# Editing a nanobody against a bacterial acylphosphatase

The target was a bacterial acylphosphatase, with this sequence: MSGARRVRVRGTVQGVFYRQWTADRARALGVSGWVRNDPDGSVEALLEGESSALDVMISEMRRGPDGARVDRLDSEDAAAERTTGFEVRH

The binder was a nanobody, which started out as follows: QVQLVESGGGLVQAGGSLRLSCAASGFSSSPHIMAWFRRAPGKEREFVAAIMLEDNETFYTDSVKGRFTISRDHAKNTVSLQMNSLRPEDTAVYYCATFTYSSKYAYWGQGTRVTVSA

The two are predicted to dock like this:
């Protein structure tokens, strides 16, 4: 079952390769959407795909790349944006 | 050089079982997830199952829950997919994939064919 999740990640997550790492993982898992840095220091993402692939993706994002420290990840169901591919927004 | 070698595919009647294995070697950094994907003829590759190697947490696509079990063979550094109650719609080439903590890439095996006859 395909769906969408909105995710917000807090911690040491900007300036540590987090967005590009997120995009690479999403593409490998067949998850579409986007990721961006927000002015408050958090990272925000929309993830679209098969529900269990989204679960894996979110588990990956809780760990993050080696240079990041994820203190908190909030996830909620979201309206589909019908994205294709995965975009790093600036 | 990273290598993933799948084995265990074959022809089986509906209702039967197969066990797939994936041996991983050649990593310069530790893998942290092993996953199975499948591609049926004329269709896109789809997620089947994954295991997080740090804590053995597992994930399954809905269509295989209760029938497939992913597990780690600690002694051989392999990951297996036990497939029970097979159905014709499970017919596909099954691919092992892995991710490391620092990798930009997923690493893929060459695939093993599973054919489930009615």
């Amino acid at each position: 079952m395909s769906g969408a999740r909105r995710v917000r990640v807090r911690g040491t997550v900007q300036g540590v390769f987090y967005r590009q790492w997120t995009a690479d993982r999403a593409r490998a898992l067949g998850v579409s959407g986007w990721v961006r840095n927000d002015p408050d220091g958090s990272v925000e993402a929309l993830l679209e795909g098969e529900s269990s692939a989204l679960d894996v993706m979110i588990s990956e994002m809780r760990r993050g790349p080696d240079g990041a420290r994820v203190d908190r990840l909030d996830s909620e169901d979201a309206a589909a944006e019908r994205t294709t591919g995965f975009e790093v927004r600036h | 050089q990273v290598q993933l070698v799948e084995s265990g595919g074959g022809l089986v009647q509906a209702g039967g079982s197969l066990r797939l294995s994936c041996a991983a070697s050649g990593f310069s950094s530790s893998p942290h997830i092993m996953a199975w994907f499948r591609r049926a003829p004329g269709k896109e590759r789809e997620f089947v199952a994954a295991i997080m190697l740090e804590d053995n947490e597992t994930f399954y696509t809905d269509s295989v829950k209760g029938r497939f079990t992913i597990s780690r063979d600690h002694a051989k550094n392999t990951v297996s997919l036990q497939m029970n109650s097979l159905r014709p719609e499970d017919t596909a080439v099954y691919y092992c994939a892995t991710f490391t903590y620092s990798s930009k890439y997923a690493y893929w095996g060459q695939g093993t064919r599973v054919t489930v006859s009615a």

All the structures and binding effects I describe came from computation, and none was measured. Residues are numbered sequentially along each chain, with no antibody numbering scheme.

The site lay mainly on two helical stretches of the target, one carrying Trp21, Asp24, Arg25, Ala28 and Leu29, the other Ser52, Asp55, Val56, Glu60 and Arg63. Beyond them ran a target loop containing Gly64, Pro65, Asp66 and Ala68.

In the starting model, the binder's CDR3 loop laid Phe99 against the first stretch, while its framework Phe47 and CDR2 Phe59 covered the second. Its His32, in CDR1, hydrogen-bonded to both. A script chose the edits, and each candidate was built from and compared with the best design so far, which I call the reference.

1. A note on threonine in place of Ile33, in the binder's CDR1: predicted binding went up. Isoleucine had only grazed the target's Val56 and Glu60, whereas threonine made a hydrogen bond to Glu60. Both side chains branch close to the backbone, but threonine carries a hydroxyl, which probably made it a better neighbour for a carboxylate. This candidate became the reference.

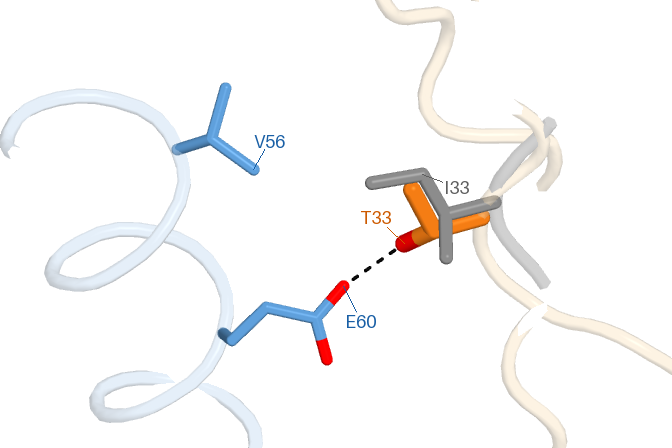
Threonine in place of Ile33 near the target's Val56 and Glu60, with the old side chain gray, the new one orange and target residues blue. Dashes in these pictures mark polar contacts in a single prediction; the discussion ignores those that don't recur across predictions.

2. As a result of serine in place of Lys104, in CDR3, the model gained affinity for the target. Lysine had rested against the target's Asp24 without forming a salt bridge. Serine kept that contact, hydrogen-bonded to Asp24, nestled against the target's Trp21 and added a backbone hydrogen bond with its Arg25. A short hydrogen-bond donor apparently suited this spot better than a long, flexible cation. The edit joined Thr33 in the reference.

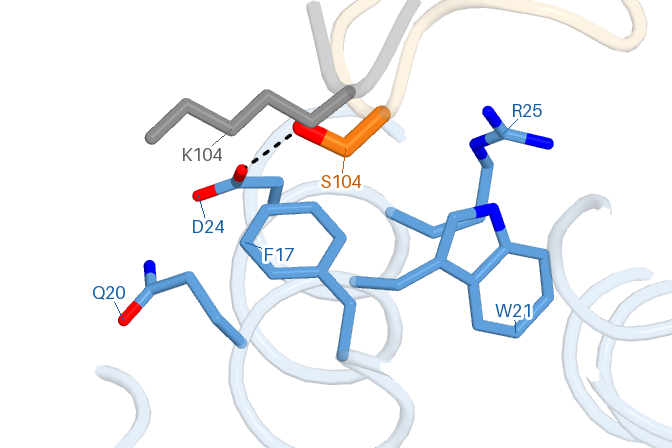
Serine in place of Lys104, with the target's Phe17, Gln20, Trp21, Asp24 and Arg25.

3. So here was the deal with proline in place of Ala106, in CDR3: it was predicted to bind worse. Alanine had just brushed the target's Ala28, and proline sat more fully against it. The binder's Thr100 also picked up a backbone hydrogen bond to the target's Arg25. Those gains did not explain the loss, though proline's ring may have strained the loop. Alanine stayed.

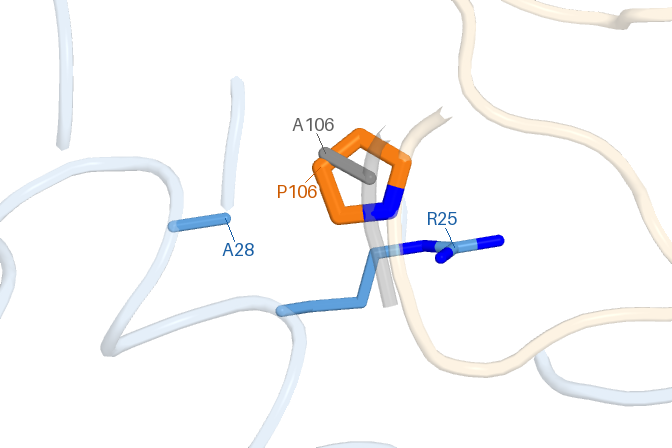
Proline in place of Ala106, with the target's Arg25 and Ala28.

4. If I had to sum up the prediction for tyrosine in place of Phe99, in CDR3, it would be far worse. Phenylalanine had lain against the target's Arg25, Ala28 and Leu29, and with tyrosine the binder could not be placed reliably. The only addition was a hydroxyl, so I suspect this largely nonpolar contact offered it neither room nor a partner. The reference was unchanged.

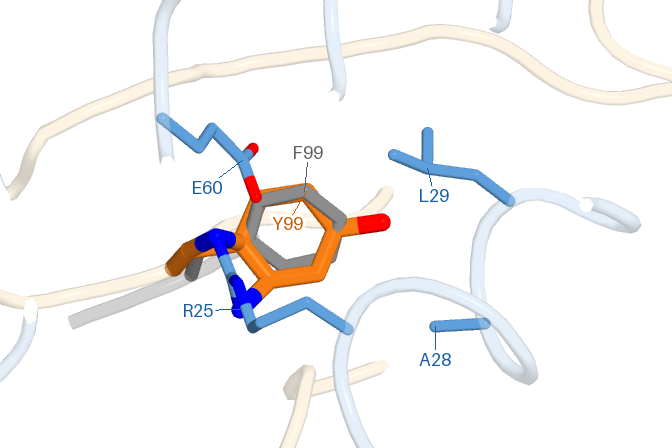
Tyrosine in place of Phe99, with the target's Arg25, Ala28, Leu29 and Glu60.

5. For glycine in place of Tyr105, in CDR3, the computed binding outlook was negative. Both residues made only glancing contact with the target's Asp24 and Arg25. New contacts appeared elsewhere, including a salt bridge from the binder's Glu54 to the target's Arg63, so the interface offered no clear cause. Tyrosine may have helped hold the loop in shape, and it remained in the reference.

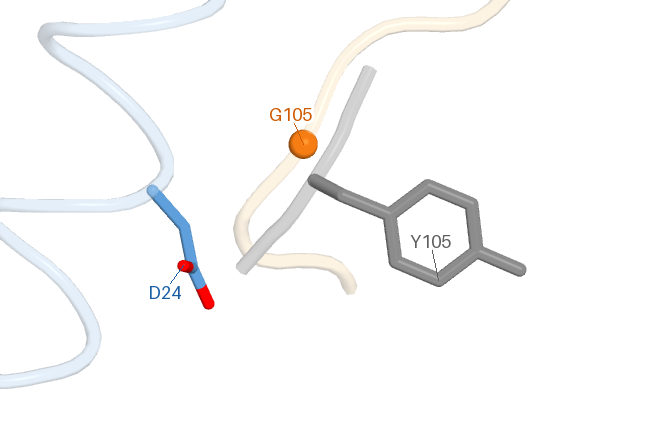
Glycine in place of Tyr105, with the target's Asp24.

6. A note on arginine in place of Ala106: predicted binding went down sharply. Where alanine had lightly touched the target's Ala28, arginine left no trustworthy arrangement of the complex to inspect. Taken with the proline result, this suggested that this CDR3 position had little room for anything beyond a methyl group. The edit was dropped.

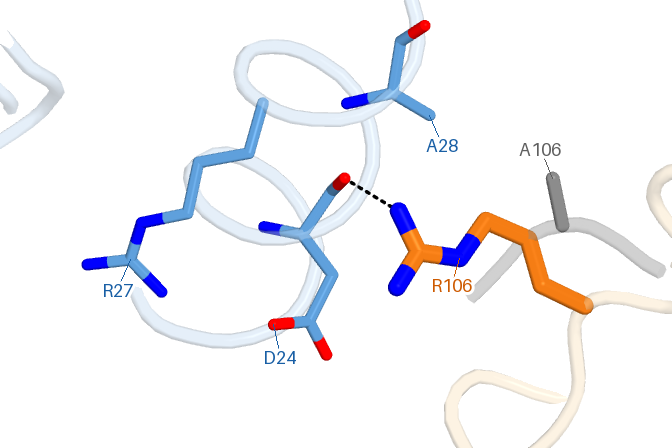
Arginine in place of Ala106, with the target's Asp24, Arg27 and Ala28.

7. As a result of glycine in place of Ser103, in CDR3, a great deal of predicted affinity was lost. The backbone hydrogen bond to the target's Arg25 survived, so the contacts left the loss unexplained. Glycine allows a backbone many more conformations, and a looser loop could have been costlier to fix in its bound shape. The reference kept serine.

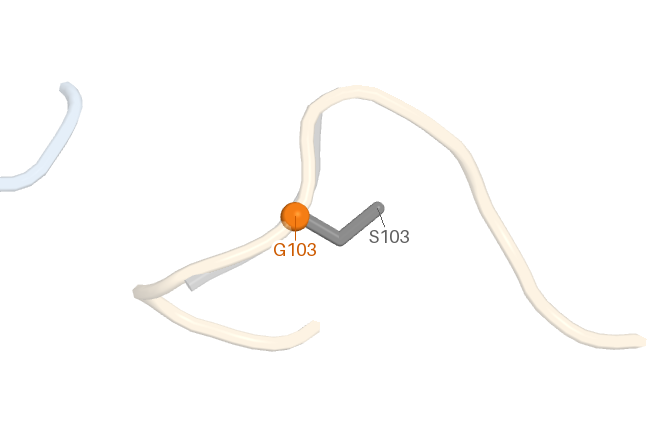
Glycine in place of the binder's Ser103, with no target residue near enough to draw.

8. The story with proline in place of Tyr105 was that it bound worse in the model. Proline only skimmed the target's Arg25, and its neighbours suffered: the binder's Ser103 lost its backbone bond to that arginine, and Ser104 lost both its contact with the target's Trp21 and its hydrogen bond to the target's Asp24. Bonds gained by the binder's Glu54, Thr100 and Tyr101 did not compensate. Since flexible glycine and rigid proline both fell short, I inferred that this position helped set the loop's geometry. The candidate was set aside.

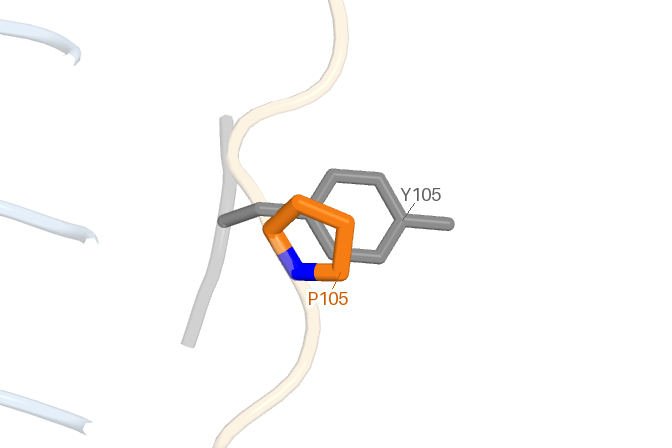
Proline in place of the binder's Tyr105, with no target residue close enough to appear.

9. In a word, the prediction for aspartate in place of Ser102, in CDR3, was neutral. Each residue scarcely reached the target's Asp66. Two nearby carboxylates might have repelled each other, but the contact was presumably too marginal for that to matter. With nothing gained, the reference stood.

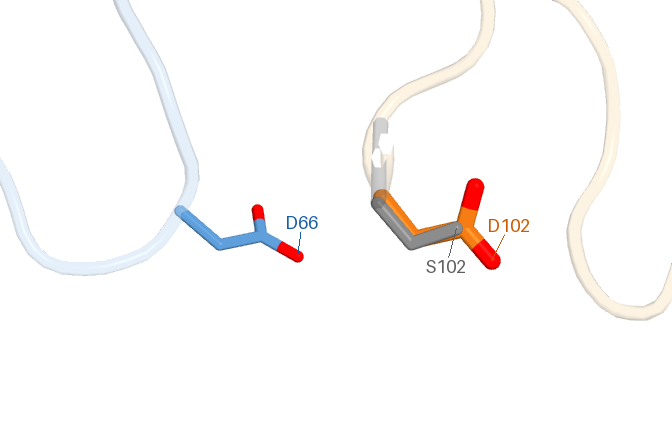
Aspartate in place of Ser102, with the target's Asp66.

10. For asparagine in place of Phe59, in CDR2, the predicted binding outlook was strongly negative. The aromatic ring had covered the target's Asp55 and Val56, and without it the model found no dependable binding position. A small polar amide probably could not replace that broad nonpolar surface against a valine. Phenylalanine was retained.

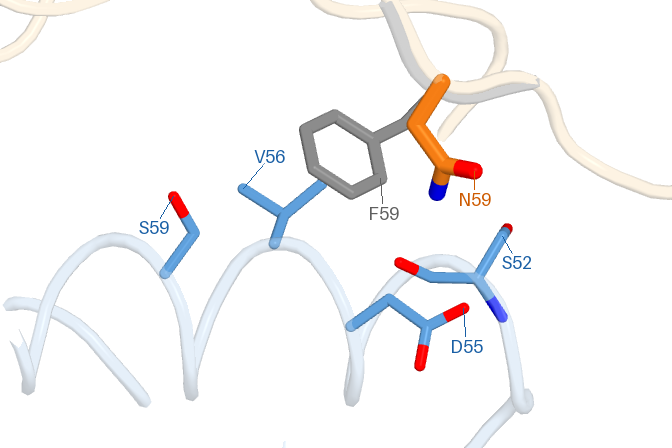
Asparagine in place of Phe59, laid onto the earlier design's pose, with the target's Ser52, Asp55, Val56 and Ser59.

11. A note on leucine in place of Ala106: computed binding fell a long way. Leucine pressed against the target's Ala28, which alanine had hardly reached, while the binder's Phe99 lost its own contact with that residue. New contacts with the target's Arg63 and Arg25 did not rescue the candidate, and it was discarded. Cyclic, charged and aliphatic replacements had all done worse than alanine, which pointed to size as the likely shared problem.

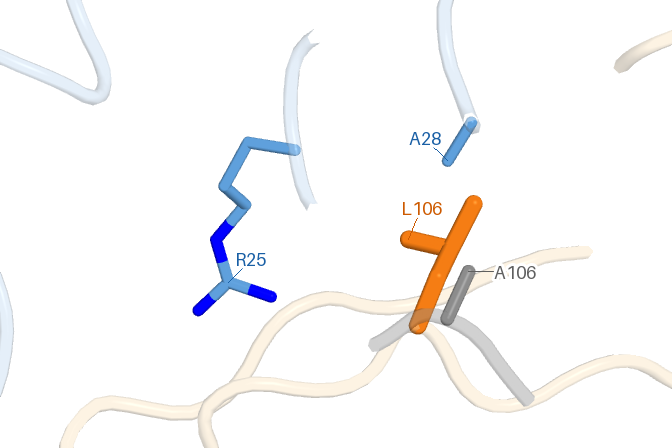
Leucine in place of Ala106, with the target's Arg25 and Ala28.

12. As a result of glutamate in place of Ser104, much of the modelled affinity was lost. The backbone bond with the target's Arg25 remained, but the close fit against its Trp21 and Asp24 disappeared, as did the hydrogen bond to Asp24. Glutamate was long, like the original lysine, and also brought a negative charge toward an aspartate. That plausibly outweighed the bonds gained by the binder's Glu54 and Thr100. Serine stayed.

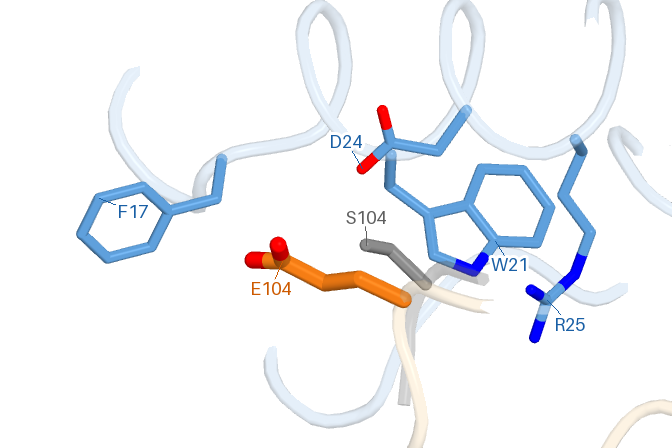
Glutamate in place of Ser104, with the target's Phe17, Trp21, Asp24 and Arg25.

13. Here was the deal with arginine in place of Tyr101, in CDR3: it was predicted to bind better. Tyrosine had simply leaned on the target's Arg63. Arginine hydrogen-bonded to the target's backbone at Arg63, Gly64, Pro65 and Ala68, lay along its Pro65 and Asp66, and added backbone bonds with its Trp21 and Asp66. A guanidinium group donates hydrogen bonds in several directions, which probably suited the carbonyls exposed where the helix ended. The binder's Phe99 slipped off the target's Ala28, but its His32, Thr100 and Ser103 gained contacts, the last a backbone bond to the target's Trp21. This became the reference, carrying Thr33, Arg101 and Ser104.

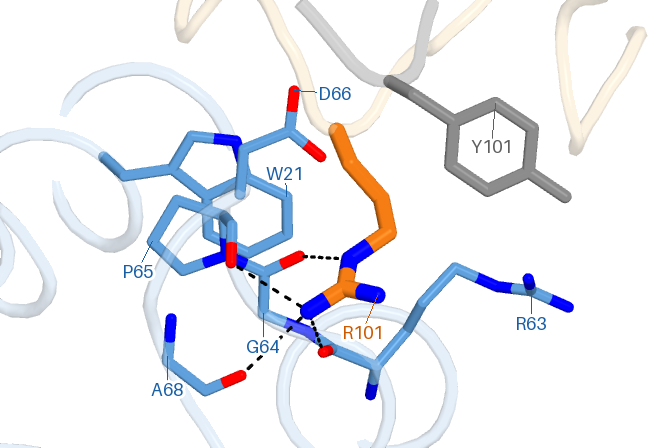
Arginine in place of Tyr101, with the target's Trp21, Arg63, Gly64, Pro65, Asp66 and Ala68.

14. If I had to sum up aspartate in place of Met52, in CDR2, the predicted effect would be neutral. Methionine had loosely touched the target's Val56, Ser59 and Glu60, while aspartate formed a salt bridge with its Arg63. The cost of stripping water from the charges, or the nearness of the target's Glu60, may have cancelled the benefit. The edit was not carried forward.

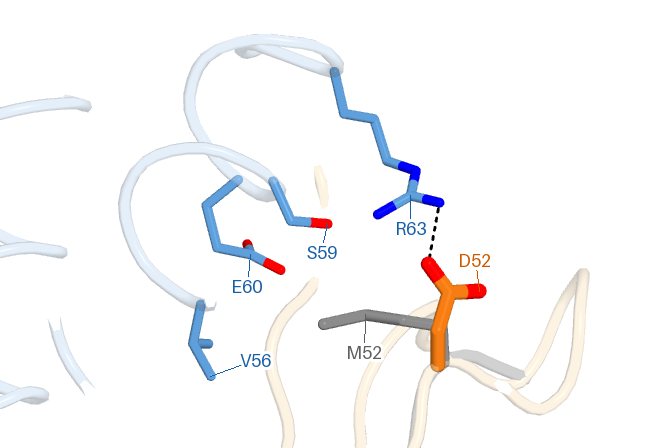
Aspartate in place of Met52, with the target's Val56, Ser59, Glu60 and Arg63.

15. For arginine in place of Ser103, the modelled binding outlook was negative. Serine had made backbone hydrogen bonds to the target's Trp21 and Arg25, and arginine kept only the latter. The target's Ala28 lost contact with the binder's Trp108 while regaining Phe99, and a new salt bridge from the binder's Arg101 to the target's Asp66 was not enough. The long side chain may have shifted the loop. The reference held.

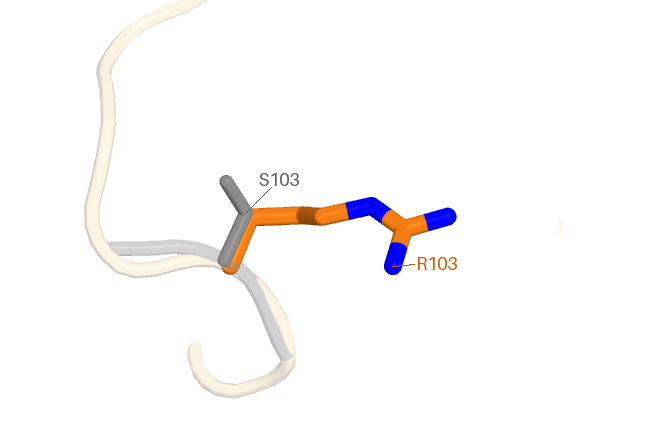
Arginine in place of the binder's Ser103, with no target residue within drawing range.

16. A note on methionine in place of Ser103: predicted binding went down. Again the backbone bond to the target's Arg25 persisted and the one to its Trp21 vanished. The binder's Arg101 also lost its bond to the target's Ala68, although contacts formed elsewhere with the target's Arg63 and Ala28. Alongside glycine and arginine, this suggested that the loop needed a small side chain here, with trouble from either removing or lengthening it. Serine was kept.

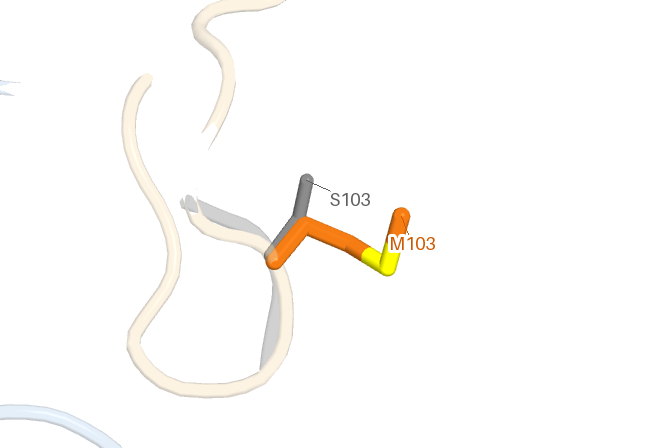
Methionine in place of the binder's Ser103, with no target residue near enough to show.

The best design overall was candidate 13, with threonine in place of Ile33, arginine in place of Tyr101 and serine in place of Lys104. It was predicted to bind far better than the starting nanobody, and its interface was modelled with confidence.

Its sequence was: QVQLVESGGGLVQAGGSLRLSCAASGFSSSPHTMAWFRRAPGKEREFVAAIMLEDNETFYTDSVKGRFTISRDHAKNTVSLQMNSLRPEDTAVYYCATFTRSSSYAYWGQGTRVTVSA

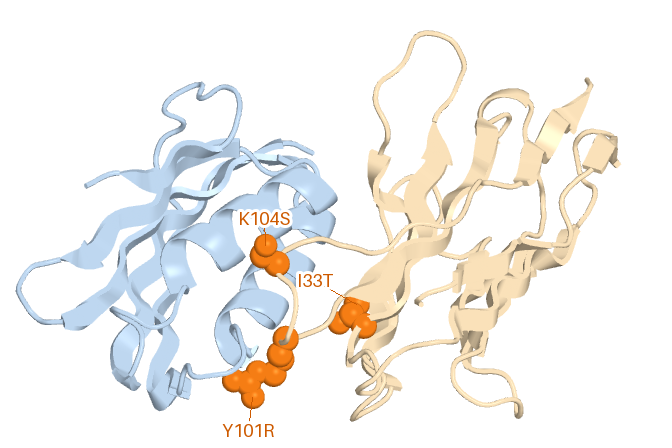
The whole final complex, with the target pale blue, the binder pale orange and the side chains that differ from the start as orange spheres.

So what did this target want from a binder? The predictions favored a nonpolar base, with the binder's Phe99 against the target's Arg25 and Leu29, and the binder's Phe59 against the target's Asp55 and Val56. The binder's framework Phe37, Phe47 and Trp108 extended that surface, though they were never edited. Around it, the predictions favored well-placed hydrogen-bond donors: threonine at binder position 33 for the target's Glu60, serine at 104 for its Asp24, and arginine at 101 for the backbone leaving its second helical stretch. They also favored keeping the binder's Ser103, Tyr105 and Ala106, probably for the shape and fit of CDR3.

The predictions argued against more polar replacements at binder positions 59 and 99, long charged residues at 104, anything larger than alanine at 106, glycine or long side chains at 103, and glycine or proline at 105. Aspartate at 52 or 102 made little difference. An extra salt bridge alone was no sign of better predicted binding, and the edits that did help each gave the target's side-chain or backbone oxygens a new donor while leaving the aromatic residues of that base in place.